# Fitting a nanobody to a DUF669 domain

Let us begin with a tyrosine. It sits in a loop of our target, a DUF669 domain-containing protein from an Armatimonadota bacterium, and the starting nanobody surrounds it with framework and CDR side chains.

Here is the target: MAMILTIQSTEPLPTGEYRVKLVELTTVDGKYGEQLRWKLEVAQGEYAGRTLTAFCSPSGNPASKCVRWVSALIGRPLQAGEQVDLATLVGKEARAVVIVKATPEGREVNSVQELLPLRPRPAREDATLLDD

Here is the starting nanobody: QVQLQESGGGLVQAGGSLRLSCAASEHIPGINYMGWFRQAPGKEREFVAAIDGDGVNTYYADSVKGRFTISRDNAKRTQYLQMSSLKPEDTAVYYCAAELAYDGGDYESDYDYWGQGTQVTVSS

Folding the sequences together gives this model.
Amino acid sequence: MAMILTIQSTEPLPTGEYRVKLVELTTVDGKYGEQLRWKLEVAQGEYAGRTLTAFCSPSGNPASKCVRWVSALIGRPLQAGEQVDLATLVGKEARAVVIVKATPEGREVNSVQELLPLRPRPAREDATLLDD
Amino acid sequence: QVQLQESGGGLVQAGGSLRLSCAASEHIPGINYMGWFRQAPGKEREFVAAIDGDGVNTYYADSVKGRFTISRDNAKRTQYLQMSSLKPEDTAVYYCAAELAYDGGDYESDYDYWGQGTQVTVSS
């Protein structure tokens, strides 16, 4: 039985859309107050298993990144007054819009631009609910 | 490379108002914060205000709360600092800045892009 060591790639993910799973959501102290740290894992395809980290403020404002990302993982808009136990989001999936960008030092890194709900399987002409 | 350019500085009497603008030379995807800082002669640069990349949450230094308002124009690559009830102590060079959000970034990282500054002078 051969022992095989596979050397992992450290290159950023190519710019594109990825199906991801939320594997961890924790609170951390940020420079302007509390932040949520999102750990996402690519769920399928060539880059399955790769992880990405992102942050947002824990804001209930409907326009906030936090609410948009919760909504994407749940797969529906949230209602005013609705309460969400964030722990229940672990294991849920979404479409991540991922880009490559350069740091000021010139190093290429990924950035998660947005989370979008999973697409329903296409039905013929009922695409009026398609949101990008 | 992205360049930030401030405008709107000048001379104003105490109690007056100014609106600073900060324009980016191109779209900056993945902004964590846009911010304003200031530096008076002989002092260290200090935080003034910040706004989340999505334009929802704002943060202010105690010395400017209630007098200054940071905002973004959703349709443009521009942020603003509306300054009211200006005091001589607000005299400084004001800088805008942008902090990128990226994989492996730290929630405590420094701002990545900085403007060249615009002078605000408040006379008594």

Numbering runs sequentially along each chain, with no antibody scheme. Our tyrosine is target Y32, and the site extends across neighbouring strands to K65 in a target helix. Every structure, and whether binding rises or falls, is a computed prediction that no measurement confirms. Each design makes replacements in the incumbent, the best binder so far.

## 1. Y33->E and Y102->R

In CDR1, Y33 rests against target Y32 and hydrogen-bonds to target Q35; in CDR3, Y102 lies on target T103 and V109. The design underperforms the start badly in silico. No reliable binding pose emerges. Trading aromatic surface for charge may be responsible, but we cannot separate the replacements.

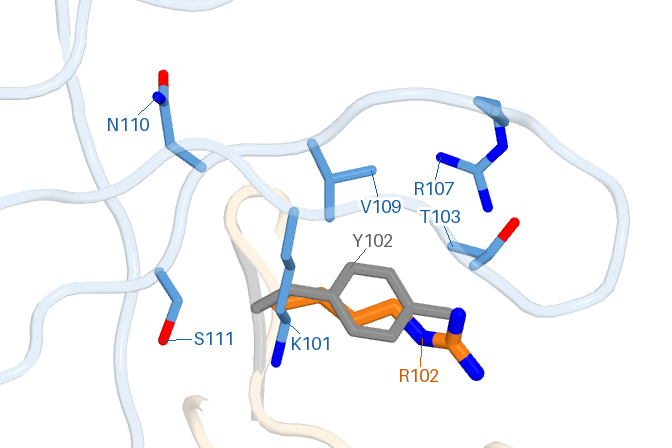
Binder Y102->R, old side chain gray and new orange, with target residues including T103 and V109 in blue. Dashes in these pictures mark polar contacts in a single prediction; the text counts only contacts that most of the models share.

## 2. A101->D and E108->L

Both sit in CDR3, where A101's backbone hydrogen-bonds to target S111 and E108 grazes target D29 and K31. This design outperforms the start in silico and becomes the incumbent, carrying both replacements forward.

D101 keeps the backbone bond, touches target A54, hydrogen-bonds to the backbone of target F55 and forms a salt bridge with target K65. L108 settles against target G30, and binder D103 gains a hydrogen bond to target T53. An acid beside a lysine is an attractive explanation, though the leucine may contribute.

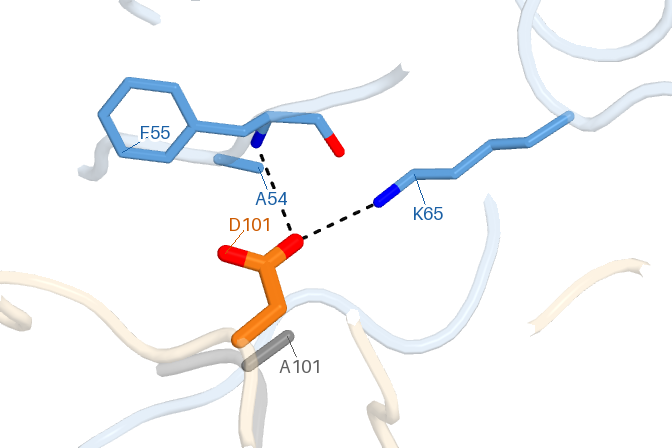
Binder A101->D with target A54, F55 and K65.

## 3. Y111->V

Y111, in CDR3, both leans on target Y32 and hydrogen-bonds to it. With valine, the design underperforms by a wide margin in silico. V111 only brushes target K31, and is probably too short to help enclose the target tyrosine.

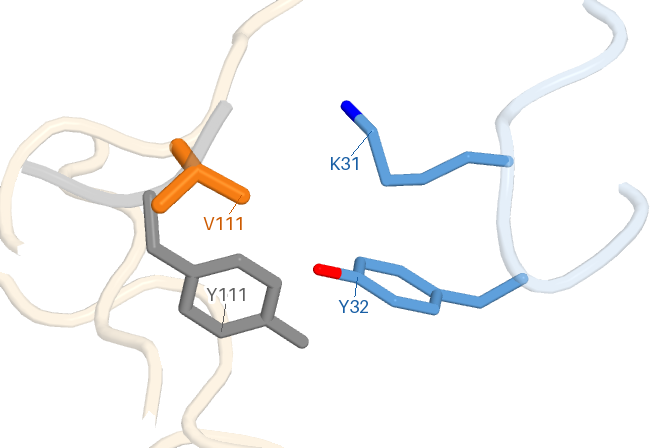
Binder Y111->V with target K31 and Y32.

## 4. D103->Q

CDR3's D103 lies against target L52 and N110, pairs backbones with the latter, and hydrogen-bonds to the side chain and backbone of target T53. In silico, glutamine underperforms. Q103 keeps the other contacts but swaps target T53 for the backbone of target T51, suggesting that the shorter acid fits this strand better.

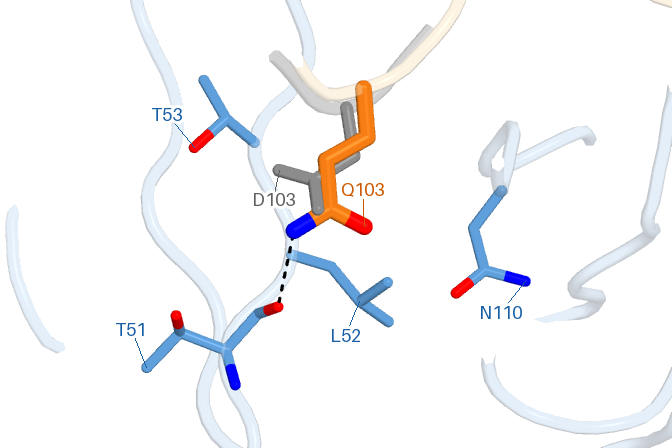
Binder D103->Q with target T51, L52, T53 and N110.

## 5. G104->I and Y111->R

Within CDR3, G104 scarcely meets target T53, while Y111 holds target Y32. The pair underperforms heavily in silico. I104 skims target T103, R107 and V109; R111 lies on target F55; and binder Y59 also leaves target Y32. Opening the tyrosine's enclosure is a plausible cause, as is losing glycine's flexibility.

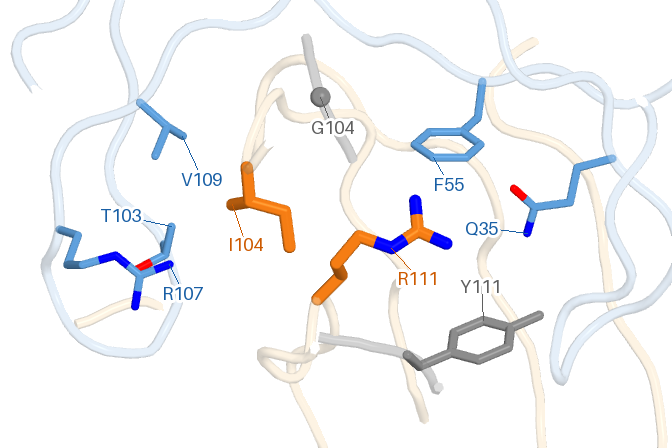
Binder Y111->R and G104->I, the old binder overlaid on the new pose, with target Q35, F55, T103, R107 and V109.

## 6. A50->M and D103->S

A50, in CDR2, touches target Y32, and D103 engages target L52, T53 and N110. We get a design that greatly underperforms in silico. M50 still meets the tyrosine, while S103 loses only the bond to target T53's side chain. Crowding by methionine or the missing charge might matter, but the contacts hardly explain so large a drop.

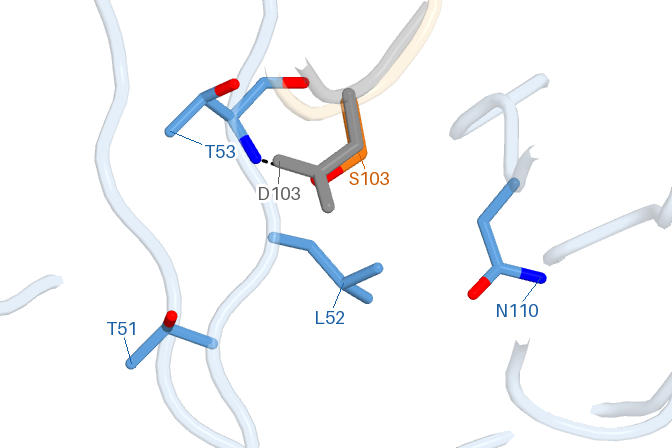
Binder D103->S with target L52, T53 and N110.

## 7. Y33->R

Now we change Y33 alone, the partner of target Y32 and Q35. Arginine underperforms the incumbent in silico. It makes only glancing contact with those residues and target S57, so a flexible cation seems a poor substitute for the ring and its hydroxyl.

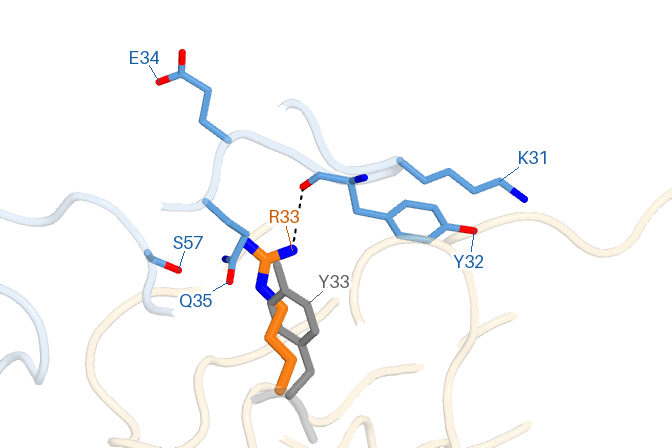
Binder Y33->R with target Y32, Q35 and S57.

## 8. Y59->F

CDR2's Y59 presses against target Y32 and hydrogen-bonds to target S57. Without its hydroxyl, the design underperforms in silico. F59 keeps the ring contact, but both it and binder D52 lose their bonds to target S57. That polar network probably earns its place.

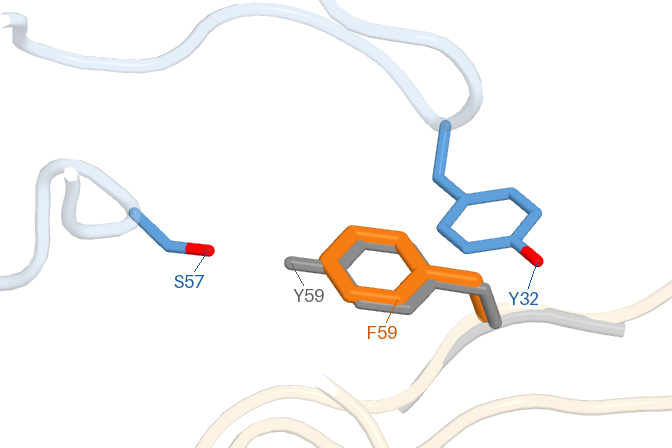
Binder Y59->F with target Y32 and S57.

## 9. D54->L and Y107->F

D54, in CDR2, contacts target S64 and K65 and hydrogen-bonds to the latter's backbone. Y107, in CDR3, covers target V28, G30 and F55. In silico this combination underperforms severely, and no dependable pose is found. Leucine cannot make aspartate's hydrogen bond, which may be the trouble, though both positions change together.

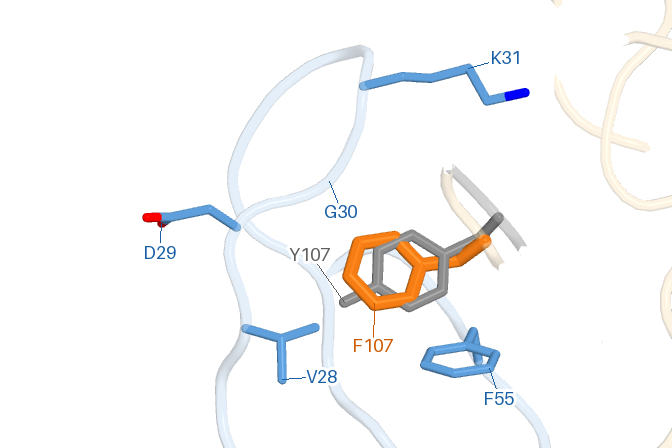
Binder Y107->F with target V28, G30 and F55.

## 10. Y33->S and Y111->L

Both tyrosines flank target Y32, and Y33 also bonds to target Q35. Their joint replacement underperforms sharply in silico. S33 touches and hydrogen-bonds to target Y32, while L111 shifts to target K31. The new bond apparently cannot repay the lost aromatic enclosure.

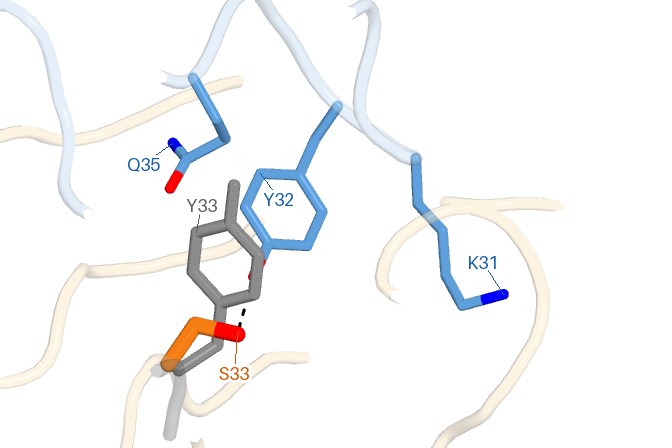
Binder Y33->S with target K31, Y32 and Q35.

## 11. Y33->F and Y107->D

Recall that Y33 meets target Y32 and Q35, and Y107 spans target V28, G30 and F55. Here the incumbent outperforms the newcomer in silico. F33 touches both partners but makes no hydrogen bond; D107 gains target Q35 and loses target V28. Either loss could account for the result.

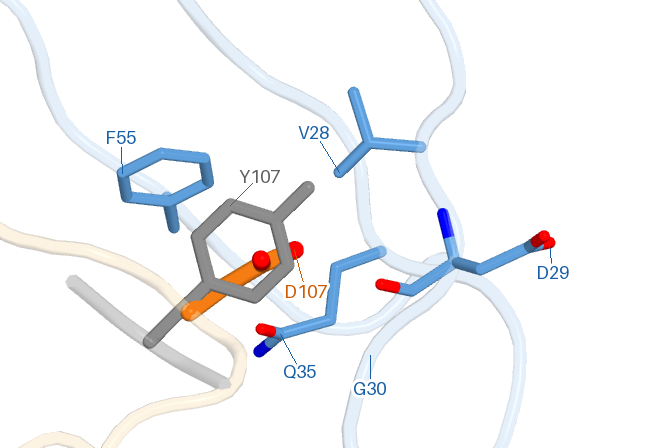
Binder Y107->D with target V28, G30, Q35 and F55.

## 12. Y59->L

We return to Y59, which links target Y32 and S57. Leucine underperforms by a long way in silico. It still touches target Y32, but the bond to target S57 disappears, and binder A50 loses the tyrosine. Since phenylalanine costs less, both ring and hydroxyl appear to count.

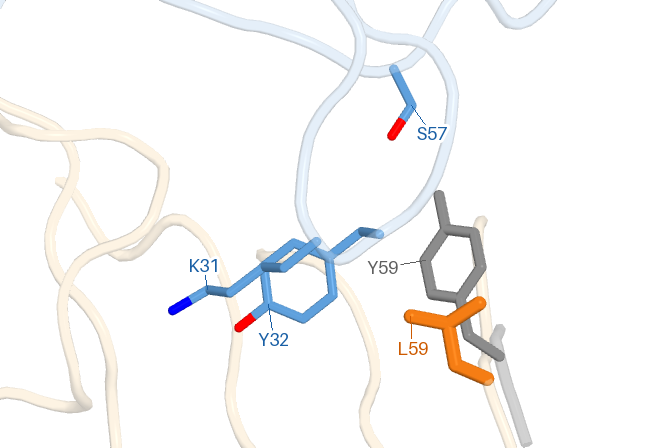
Binder Y59->L with target K31, Y32 and S57.

## 13. D101->A and L108->K

D101 engages target A54, F55, K65 and S111, while L108 rests on target G30. This design underperforms in silico. A101 retains just the backbone bond to target S111, and K108 hardly reaches target K31. The lost salt bridge is a likely cost, though putting lysine near lysine may add to it.

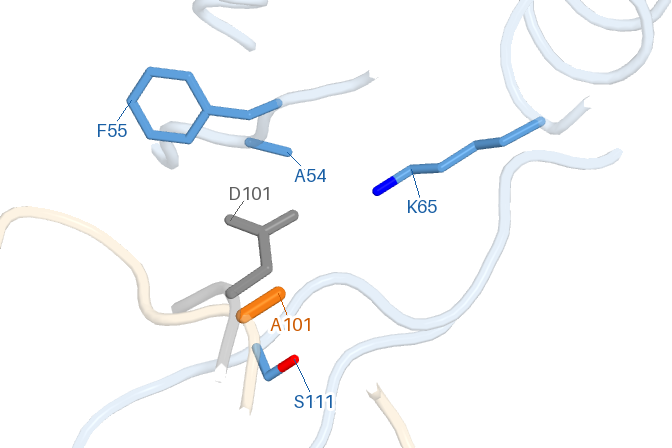
Binder D101->A with target A54, F55, K65 and S111.

## 14. G104->Q and Y107->F

G104 sits at the fringe of target T53, and Y107 over target V28, G30 and F55. The design roughly ties in silico, so the incumbent stays. Q104 grazes target R107 and F107 grazes target F55, while binder D106 gains a salt bridge with target R37, perhaps offsetting lost packing. This points suspicion toward D54->L in design 9.

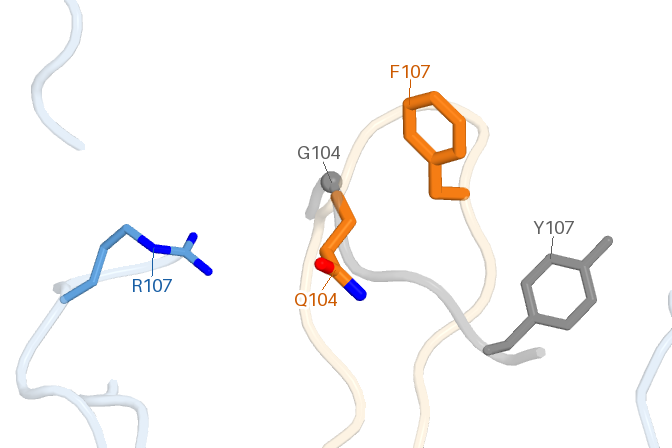
Binder Y107->F and G104->Q, the old binder overlaid on the new pose, with target R107.

## 15. D103->E and L108->P

D103 bonds to target T53 alongside target L52 and N110, and L108 touches target G30. Together, the replacements underperform in silico. E103 lets go of target T53, and P108 moves onto target K31. As with glutamine, extra length may spoil the fit, though proline could also distort CDR3.

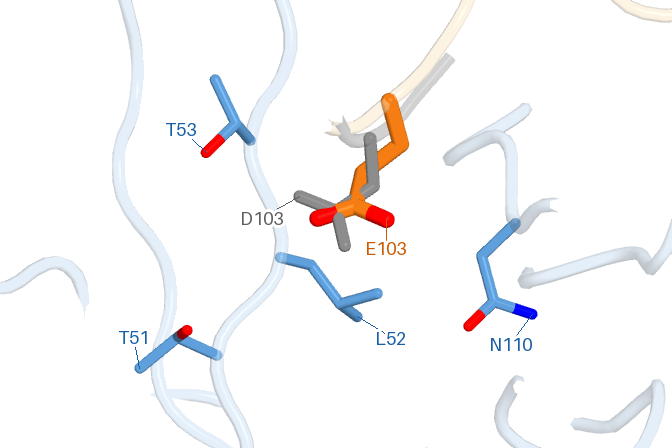
Binder D103->E with target L52, T53 and N110.

## 16. N32->H

The binder's N32, in CDR1, only just reaches target Q35 and F55. Histidine outperforms it in silico and is carried forward in a new incumbent. H32 hydrogen-bonds to target Q35 and lies against target F55. A ring with polar nitrogens seems well suited to a spot between an amide and an aromatic.

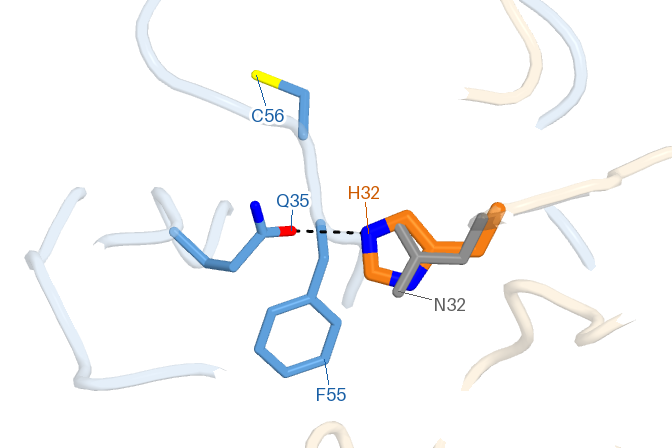
Binder N32->H with target Q35, F55 and C56.

## 17. I31->L and H32->N

In CDR1, I31 has no lasting target contact, while H32 engages target Q35 and F55. In silico, the design underperforms dramatically. Neither new residue holds steadily to the target, and binder D54 stops packing against target K65. Losing histidine probably explains part of this. The drop exceeds histidine's earlier gain, hinting that I31 helps shape the loop.

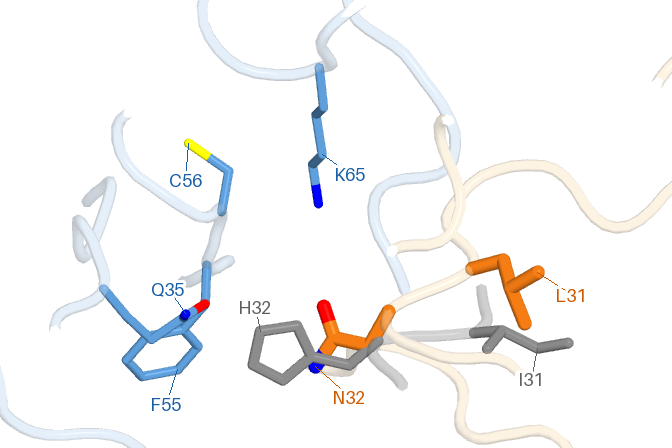
Binder H32->N and I31->L with target Q35, F55, C56 and K65.

## What this target wants

The best overall is design 16, which carries N32->H, A101->D and E108->L and far outperforms the start in silico, with a confidently predicted interface.

Here is its sequence: QVQLQESGGGLVQAGGSLRLSCAASEHIPGIHYMGWFRQAPGKEREFVAAIDGDGVNTYYADSVKGRFTISRDNAKRTQYLQMSSLKPEDTAVYYCAAELDYDGGDYLSDYDYWGQGTQVTVSS

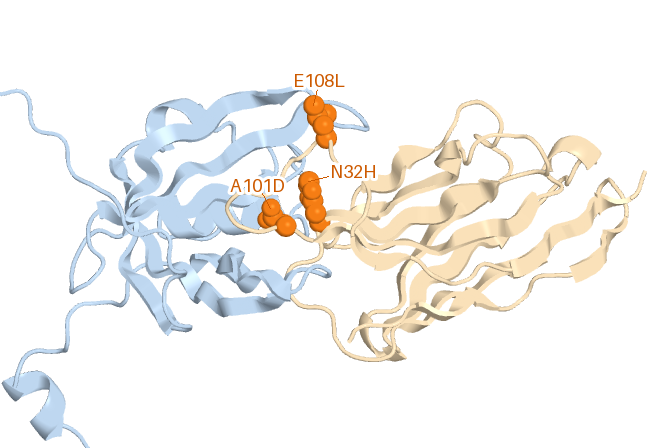
The final complex, target pale blue and binder pale orange, with side chains that differ from the start as orange spheres.

So we come back to target Y32. The predictions favor enclosing it with binder tyrosines at 33, 59 and 111, alongside binder F47 and A50, with hydroxyls available to target Q35, S57 and Y32 itself. They favor histidine at binder 32, bridging target Q35 and F55.

Elsewhere, they favor short acids: binder D103 at target T53 and, on the evidence of paired replacements, binder D101 and D54 at target K65. Binder I31, Y102 and L108 look worth keeping, although none is tested alone, while binder positions 104 and 107 show some room for change.

For predicted binding, avoid swapping the enclosing tyrosines for small, aliphatic or charged residues, removing the hydroxyl of binder Y59, or lengthening binder D103.